Scientist: The target is 7,8-dihydroneopterin aldolase from Arcticibacter, and the binder is an 84-residue minibinder.

Target sequence: MSATIKTISLEGIRFFSFHGFFPEEQILGTPFLVDVLTEMNSKDDDSDDLNLTVNYGRLFEITEEEMKIPRKLLEKVASSILNRIKHEFPELTKISVIIKKLTLPVRGEMQNAKVMLTYTR

Starting binder: GPVTPEDRARAKELRKEFVAFMLKIKALAPRFPPEDDELVEDAQRELMQAHLQIKEYPEAEEVEEARETLQKYKREIAEAEARL

The predicted pose of the binder on its target:
Amino acid sequence: MSATIKTISLEGIRFFSFHGFFPEEQILGTPFLVDVLTEMNSKDDDSDDLNLTVNYGRLFEITEEEMKIPRKLLEKVASSILNRIKHEFPELTKISVIIKKLTLPVRGEMQNAKVMLTYTR
Amino acid sequence: GPVTPEDRARAKELRKEFVAFMLKIKALAPRFPPEDDELVEDAQRELMQAHLQIKEYPEAEEVEEARETLQKYKREIAEAEARL
Repeated sequence: MSATIKTISLEGIRFFSFHGFFPEEQILGTPFLVDVLTEMNSKDDDSDDLNLTVNYGRLFEITEEEMKIPRKLLEKVASSILNRIKHEFPELTKISVIIKKLTLPVRGEMQNAKVMLTYTR
Repeated sequence: GPVTPEDRARAKELRKEFVAFMLKIKALAPRFPPEDDELVEDAQRELMQAHLQIKEYPEAEEVEEARETLQKYKREIAEAEARL
């Protein structure tokens, strides 16, 4: 049996979205970066068939739609994205959704805070 | 040093100025040409960062750093607005 694992991902997607606990974030918006990583078992069929792979465009559309729905918790945003991908692409064996928040009320320098949810079948 | 009631009051007043100015930027953003996209993005990010920072850390030093950031972007946005 083949052991090839296919990984398809979108990385560094920029969004200006209205997620956050603070009202100012919900009104004014803040910048985010999102990664979506998927795994599936590769089929032995060496065809050029889009039906046999994960559609990058559809992964992006799901992500974009959920990033437009404001949430207080980034974990909720990440779980909403993950659950939609899981439902629409049941062949996936692993899904990771990473959301990076680029603004934080901390002293000193920080690149981002990160929320990551991973589903493994 | 310890955060005083006066520190909290100054930070609160400055946060009101931040919100008012960030709302102005939001209203102006569609009018700026693409050449100003980086300025607008930097302003929105850095102003939100400074606003949130003094909400959590209202010490006098942090408030003055935030005020400097606000004045910087007030100048830069005003210059870009004048070119419209």

What is the site like?

Colleague: It combines a helical stretch including E24, E25 and L28, strand residues such as F16 and T30, and loops carrying F22 and L102 through R107. The structures are models, and every gain, loss or neutral effect is likewise a computational estimate.

Scientist: The first trial changes the binder's second helix with M48→F/Q53→M. What happens?

Colleague: The pair is predicted to impair binding. Binder M48 nestles against target E24, E25, L28, T30 and T103, while Q53 only grazes P105 through R107. The variant has no reliable pose, so a rigid ring fitting poorly at 48 is only a guess.

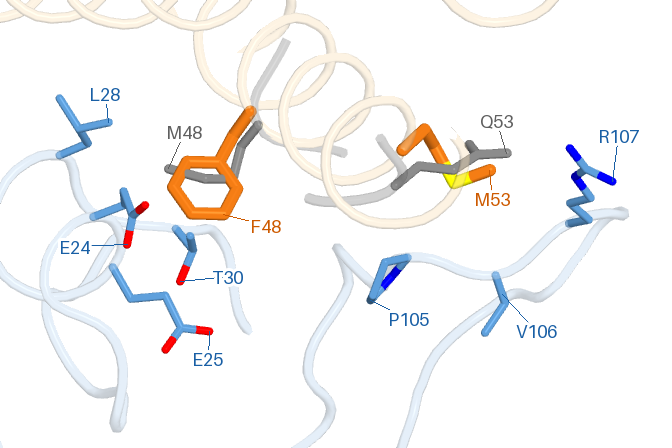
M48→F/Q53→M near target E24, L28 and P105, with old side chains gray, new ones orange and target residues blue. Dashes in these pictures mark polar contacts in a single prediction; a bond that most other predictions lack is treated as absent in the text.

Scientist: What about L52→F/E59→D, in helix 2 and the following loop?

Colleague: That is a predicted loss. Binder L52 rests on target F22, E25 and P105, and E59 forms a salt bridge with R107. Extra bulk or a shorter acid could disturb these, but the new placement is too uncertain to tell.

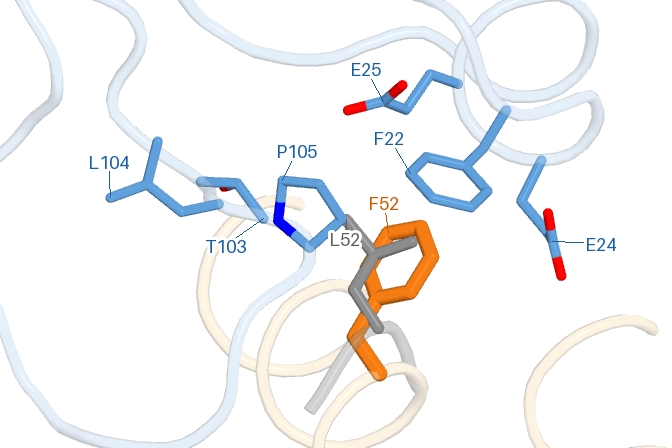
L52→F beside target F22, E25 and P105.

Scientist: And M22→L/Y57→D, in helix 1 and that loop?

Colleague: Predicted binding is essentially unchanged. Leucine keeps methionine's contact with target L28, while aspartate gives up tyrosine's packing on V106 and R107. Binder K55 and E59 lose their salt bridges, but Q53 gains contacts, including a hydrogen bond to the target's L104 backbone, which may compensate.

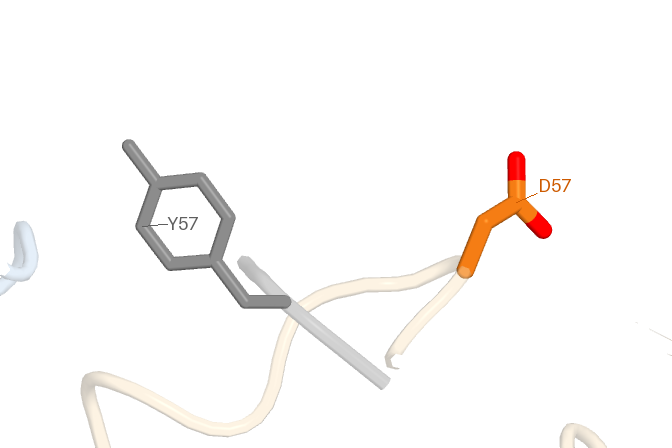
Y57→D, with the old binder laid onto the new pose and no target residue close enough to draw.

Scientist: How does R45→T/H51→N fare in helix 2?

Colleague: The predicted effect is neutral. Threonine meets target P31 as arginine does, and asparagine drops histidine's hydrogen bond to E24. That bond seems dispensable here.

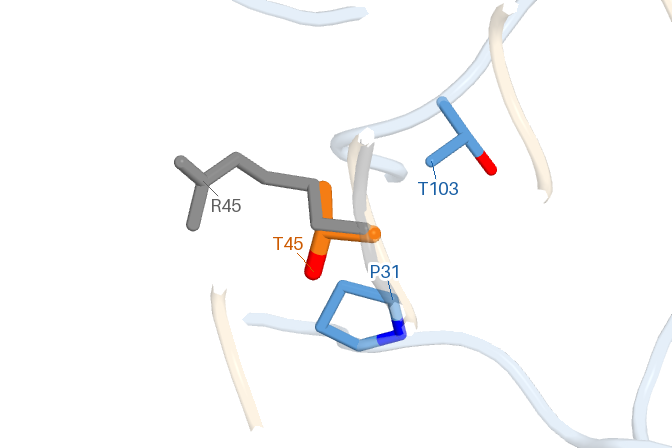
R45→T near target P31 and T103.

Scientist: In the same helix, L52→H/K55→M?

Colleague: This is expected to reduce affinity. It puts a polar ring in leucine's place and removes the charge that binder K55 pairs with target E24. Either could matter, and no dependable pose emerges.

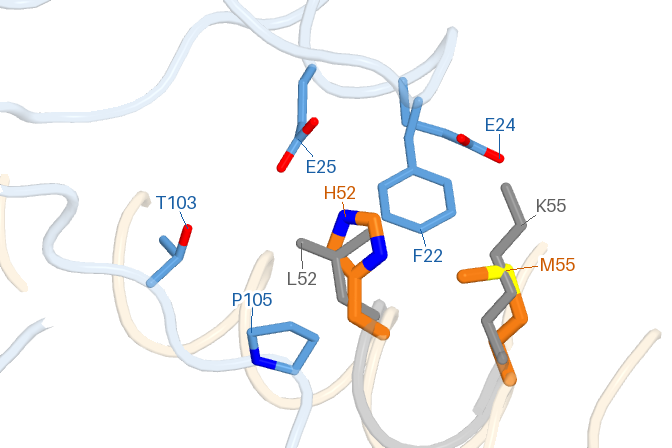
L52→H/K55→M near target F22, E24 and P105.

Scientist: What of Q44→I/E62→I, in helices 2 and 3?

Colleague: The predicted effect is negative. Binder Q44 lies against target F16, and E62 pairs with R107. Isoleucine cannot form that salt bridge, but with the new pose in doubt, the cause stays open.

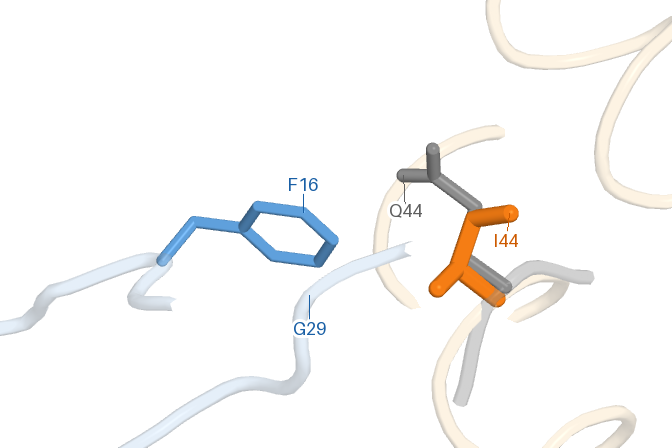
Q44→I beside target F16 and G29.

Scientist: Then V19→M/E56→L, in helices 1 and 2?

Colleague: This is predicted to boost binding and becomes the baseline. Binder V19 only brushes target E24, whereas methionine reaches E24 and L28. Likewise, E56 skims P105, whereas leucine settles against F22 and P105. Added nonpolar packing plausibly outweighs lost contacts with target T103 and V106, though neither change can be credited alone.

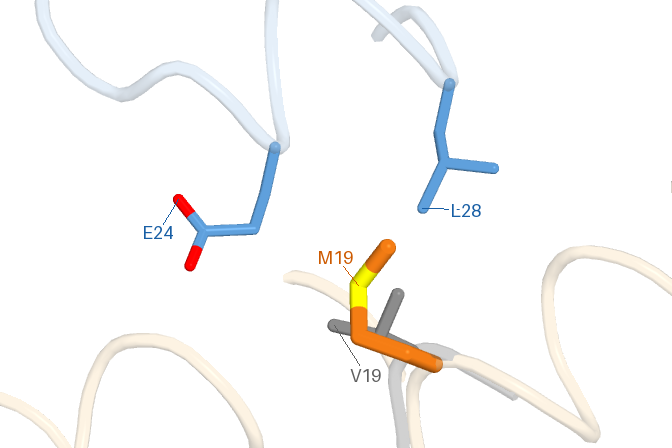
V19→M beside target E24 and L28.

Scientist: On that baseline, what does M48→F/L52→I do in helix 2?

Colleague: It brings a large predicted loss. Two residues that each touch several target side chains give way to a ring and a beta-branched shape. Both may fit badly, although the model cannot place this variant reliably.

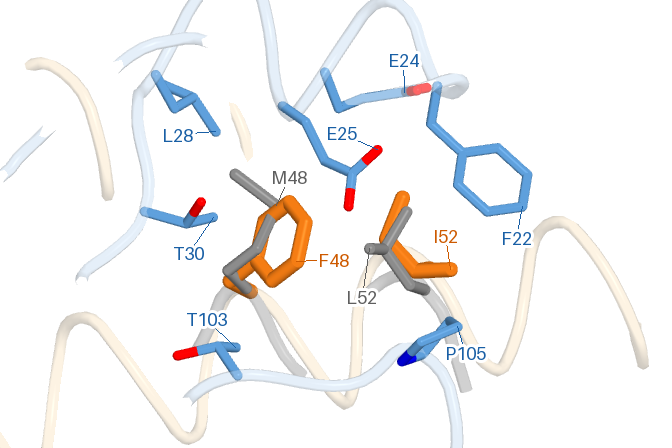
M48→F/L52→I among target F22, E25, L28 and P105.

Scientist: And R45→K/L52→F, also in helix 2?

Colleague: That is predicted to diminish binding sharply. Lysine keeps target P31 but loses arginine's contact with T103. Phenylalanine retains leucine's partners and adds E24, yet binder M48 loses E25 and L56 loses F22. Perhaps the ring crowds out its neighbors.

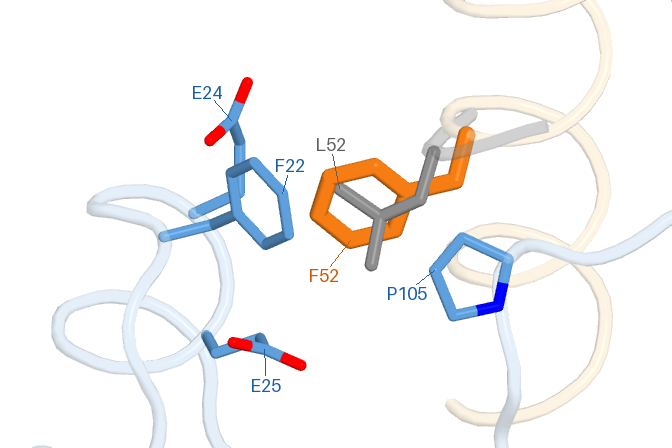
L52→F beside target F22, E24, E25 and P105.

Scientist: What about R45→H/E62→Y, in helices 2 and 3?

Colleague: The pair is expected to enhance affinity, so it is carried forward. Histidine preserves packing on target P31 and T103 and adds a hydrogen bond to T103. Tyrosine trades the salt bridge with R107 for packing against it, and binder Y57 regains V106. Aromatic rings often sit well against arginine, so either change could contribute.

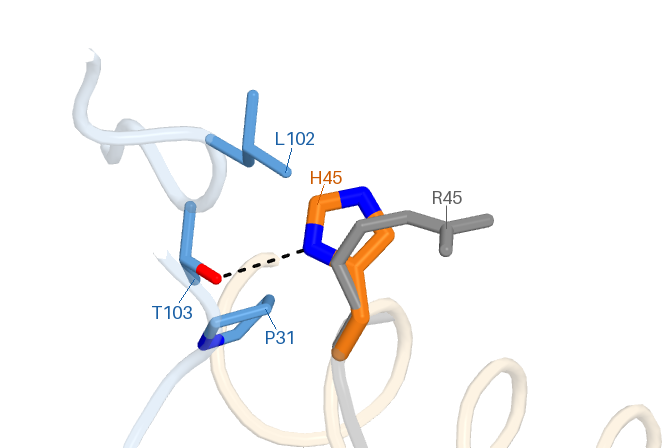
R45→H near target P31, L102 and T103.

Scientist: How about K55→R/Y57→M, in helix 2 and the loop?

Colleague: The predicted effect is strongly negative. Arginine keeps the salt bridge to target E24 and touches F22, while methionine holds R107 but loses V106. Binder Q49 also loses its hydrogen bond to the L104 backbone, and E59 its bridge to R107. A looser grip on that target loop may be responsible.

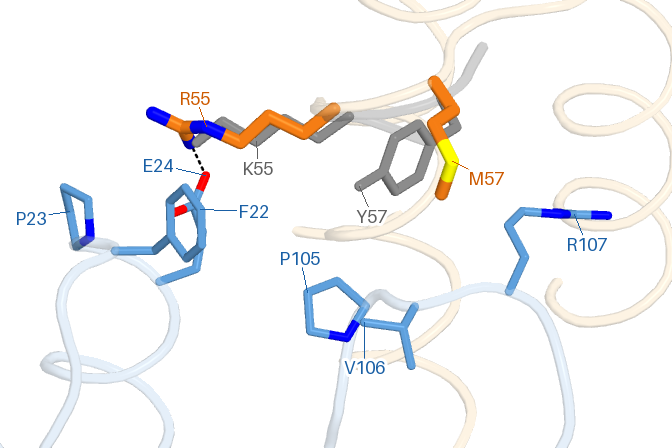
K55→R/Y57→M near target F22, E24, V106 and R107.

Scientist: What does L52→Q do by itself in helix 2?

Colleague: It is predicted to impair binding severely. Glutamine hydrogen-bonds to target E24 and E25 and still touches P105, but both it and binder L56 lose F22. Binder E41 and H51 also lose polar contacts. The new bonds apparently cannot replace leucine's nonpolar fit.

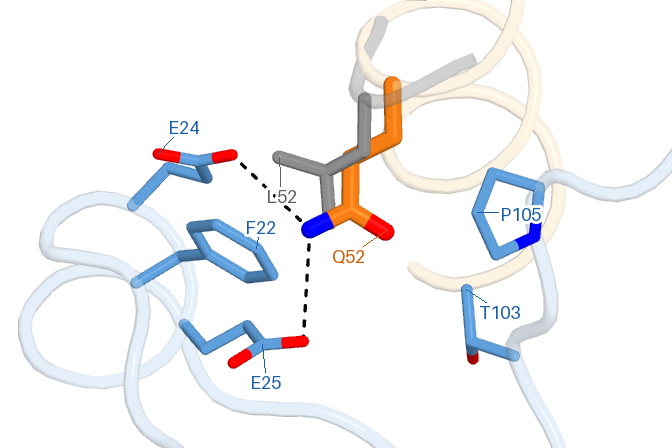
L52→Q among target F22, E24, E25 and P105.

Scientist: And K26→R in helix 1?

Colleague: No real change in affinity is expected, so lysine stays. Both side chains donate a hydrogen bond to the backbone of target I27, which may make them interchangeable.

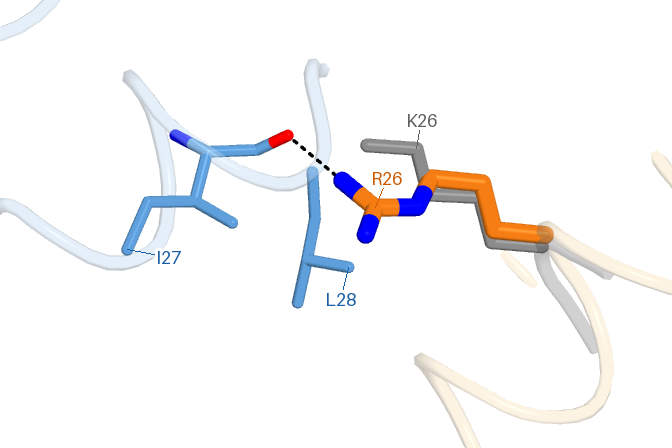
K26→R beside target I27 and L28.

Scientist: In that helix again, M22→Q?

Colleague: That is a predicted gain, and it joins the baseline. Glutamine lies against target L28 just as methionine does, so its own contact does not explain the result. Elsewhere, binder R15 gains a salt bridge to target E24, K26 reaches F18 and K55 packs against E24, while H45 loses P31 and Q49 loses L104. The benefit may come from a shift across the interface.

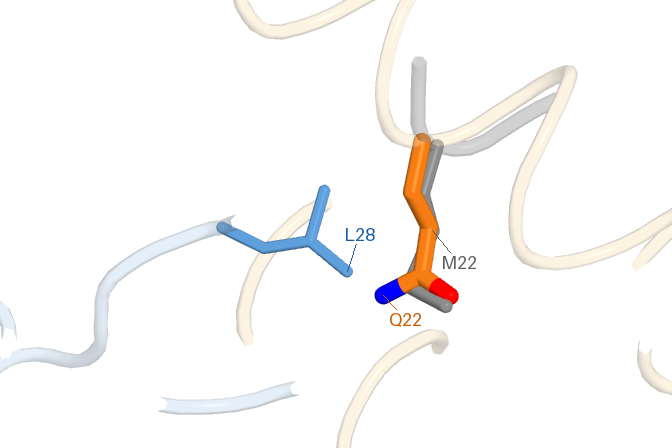
M22→Q beside target L28.

Scientist: What happens with M19→A/K55→L, in helices 1 and 2?

Colleague: Affinity is expected to drop steeply. Alanine hardly reaches target L28, where methionine packs. Leucine keeps F22 but cannot reproduce lysine's salt bridge with E24, and binder M48, L52 and Y57 each lose a contact. Lost reach and lost charge could both contribute.

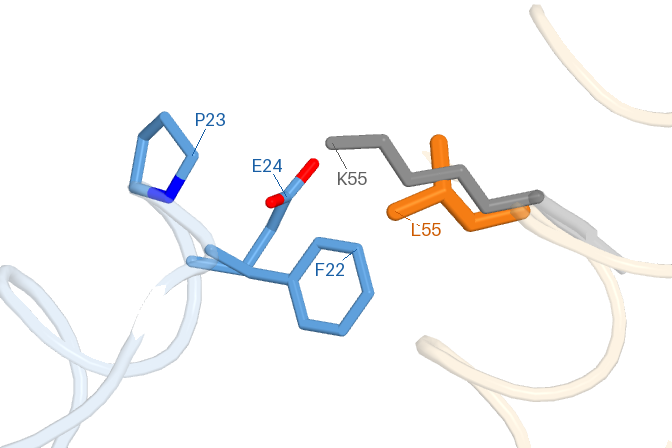
K55→L near target F22, P23 and E24.

Scientist: And H45→L/H51→R in helix 2?

Colleague: This is predicted to diminish binding greatly. Leucine exchanges histidine's hydrogen bond and packing with target T103 for contacts with P31 and L102. Arginine packs against E24, which H51 only grazes, but binder R15 loses its bridge to E24, and K26 and Q44 lose target F18 and F16. These scattered losses may outweigh the new contacts.

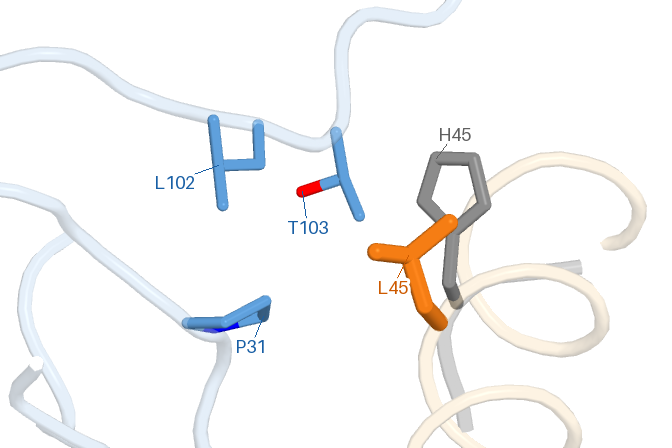
H45→L near target P31, L102 and T103.

Scientist: Which design comes out best overall?

Colleague: The one carrying V19→M/M22→Q/R45→H/E56→L/E62→Y. It is predicted to bind far better than the start, with a confidently modelled interface.

Final binder: GPVTPEDRARAKELRKEFMAFQLKIKALAPRFPPEDDELVEDAQHELMQAHLQIKLYPEAEYVEEARETLQKYKREIAEAEARL

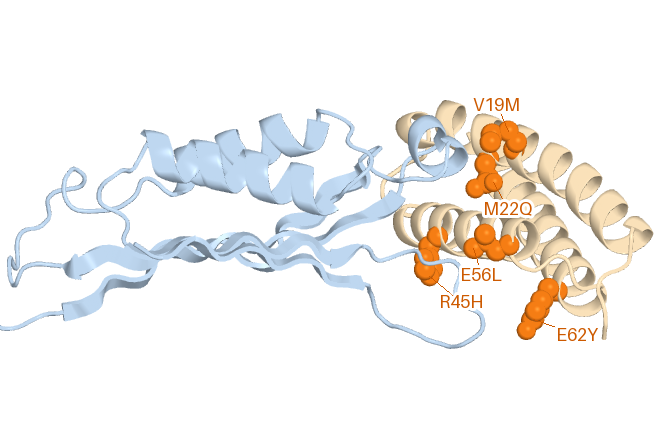
The whole final complex, with the target pale blue, the binder pale orange and side chains that differ from the start as orange spheres.

Scientist: So what does this target want from a binder?

Colleague: The predictions favor a nonpolar center, with binder L52 and L56 against target F22 and P105, and flexible M48 spanning E24, E25, L28, T30 and T103. Binder M19 and L23 cover target L28, with glutamine preferred over methionine at 22.

Around that center, they favor binder R15 and K55 paired with target E24, lysine or arginine at 26 bonding to the I27 backbone, and H45 bonding to T103. Binder Y57, E59 and Y62 surround target R107, although losing the tyrosine at 57 is tolerated in one pairing.

The clearest thing to avoid is replacing binder L52: every variant that does so is a predicted loss, though only glutamine is tested alone. Phenylalanine at 48 and an uncharged residue at 55 also look unfavorable, with the caveat that each comes only alongside another change.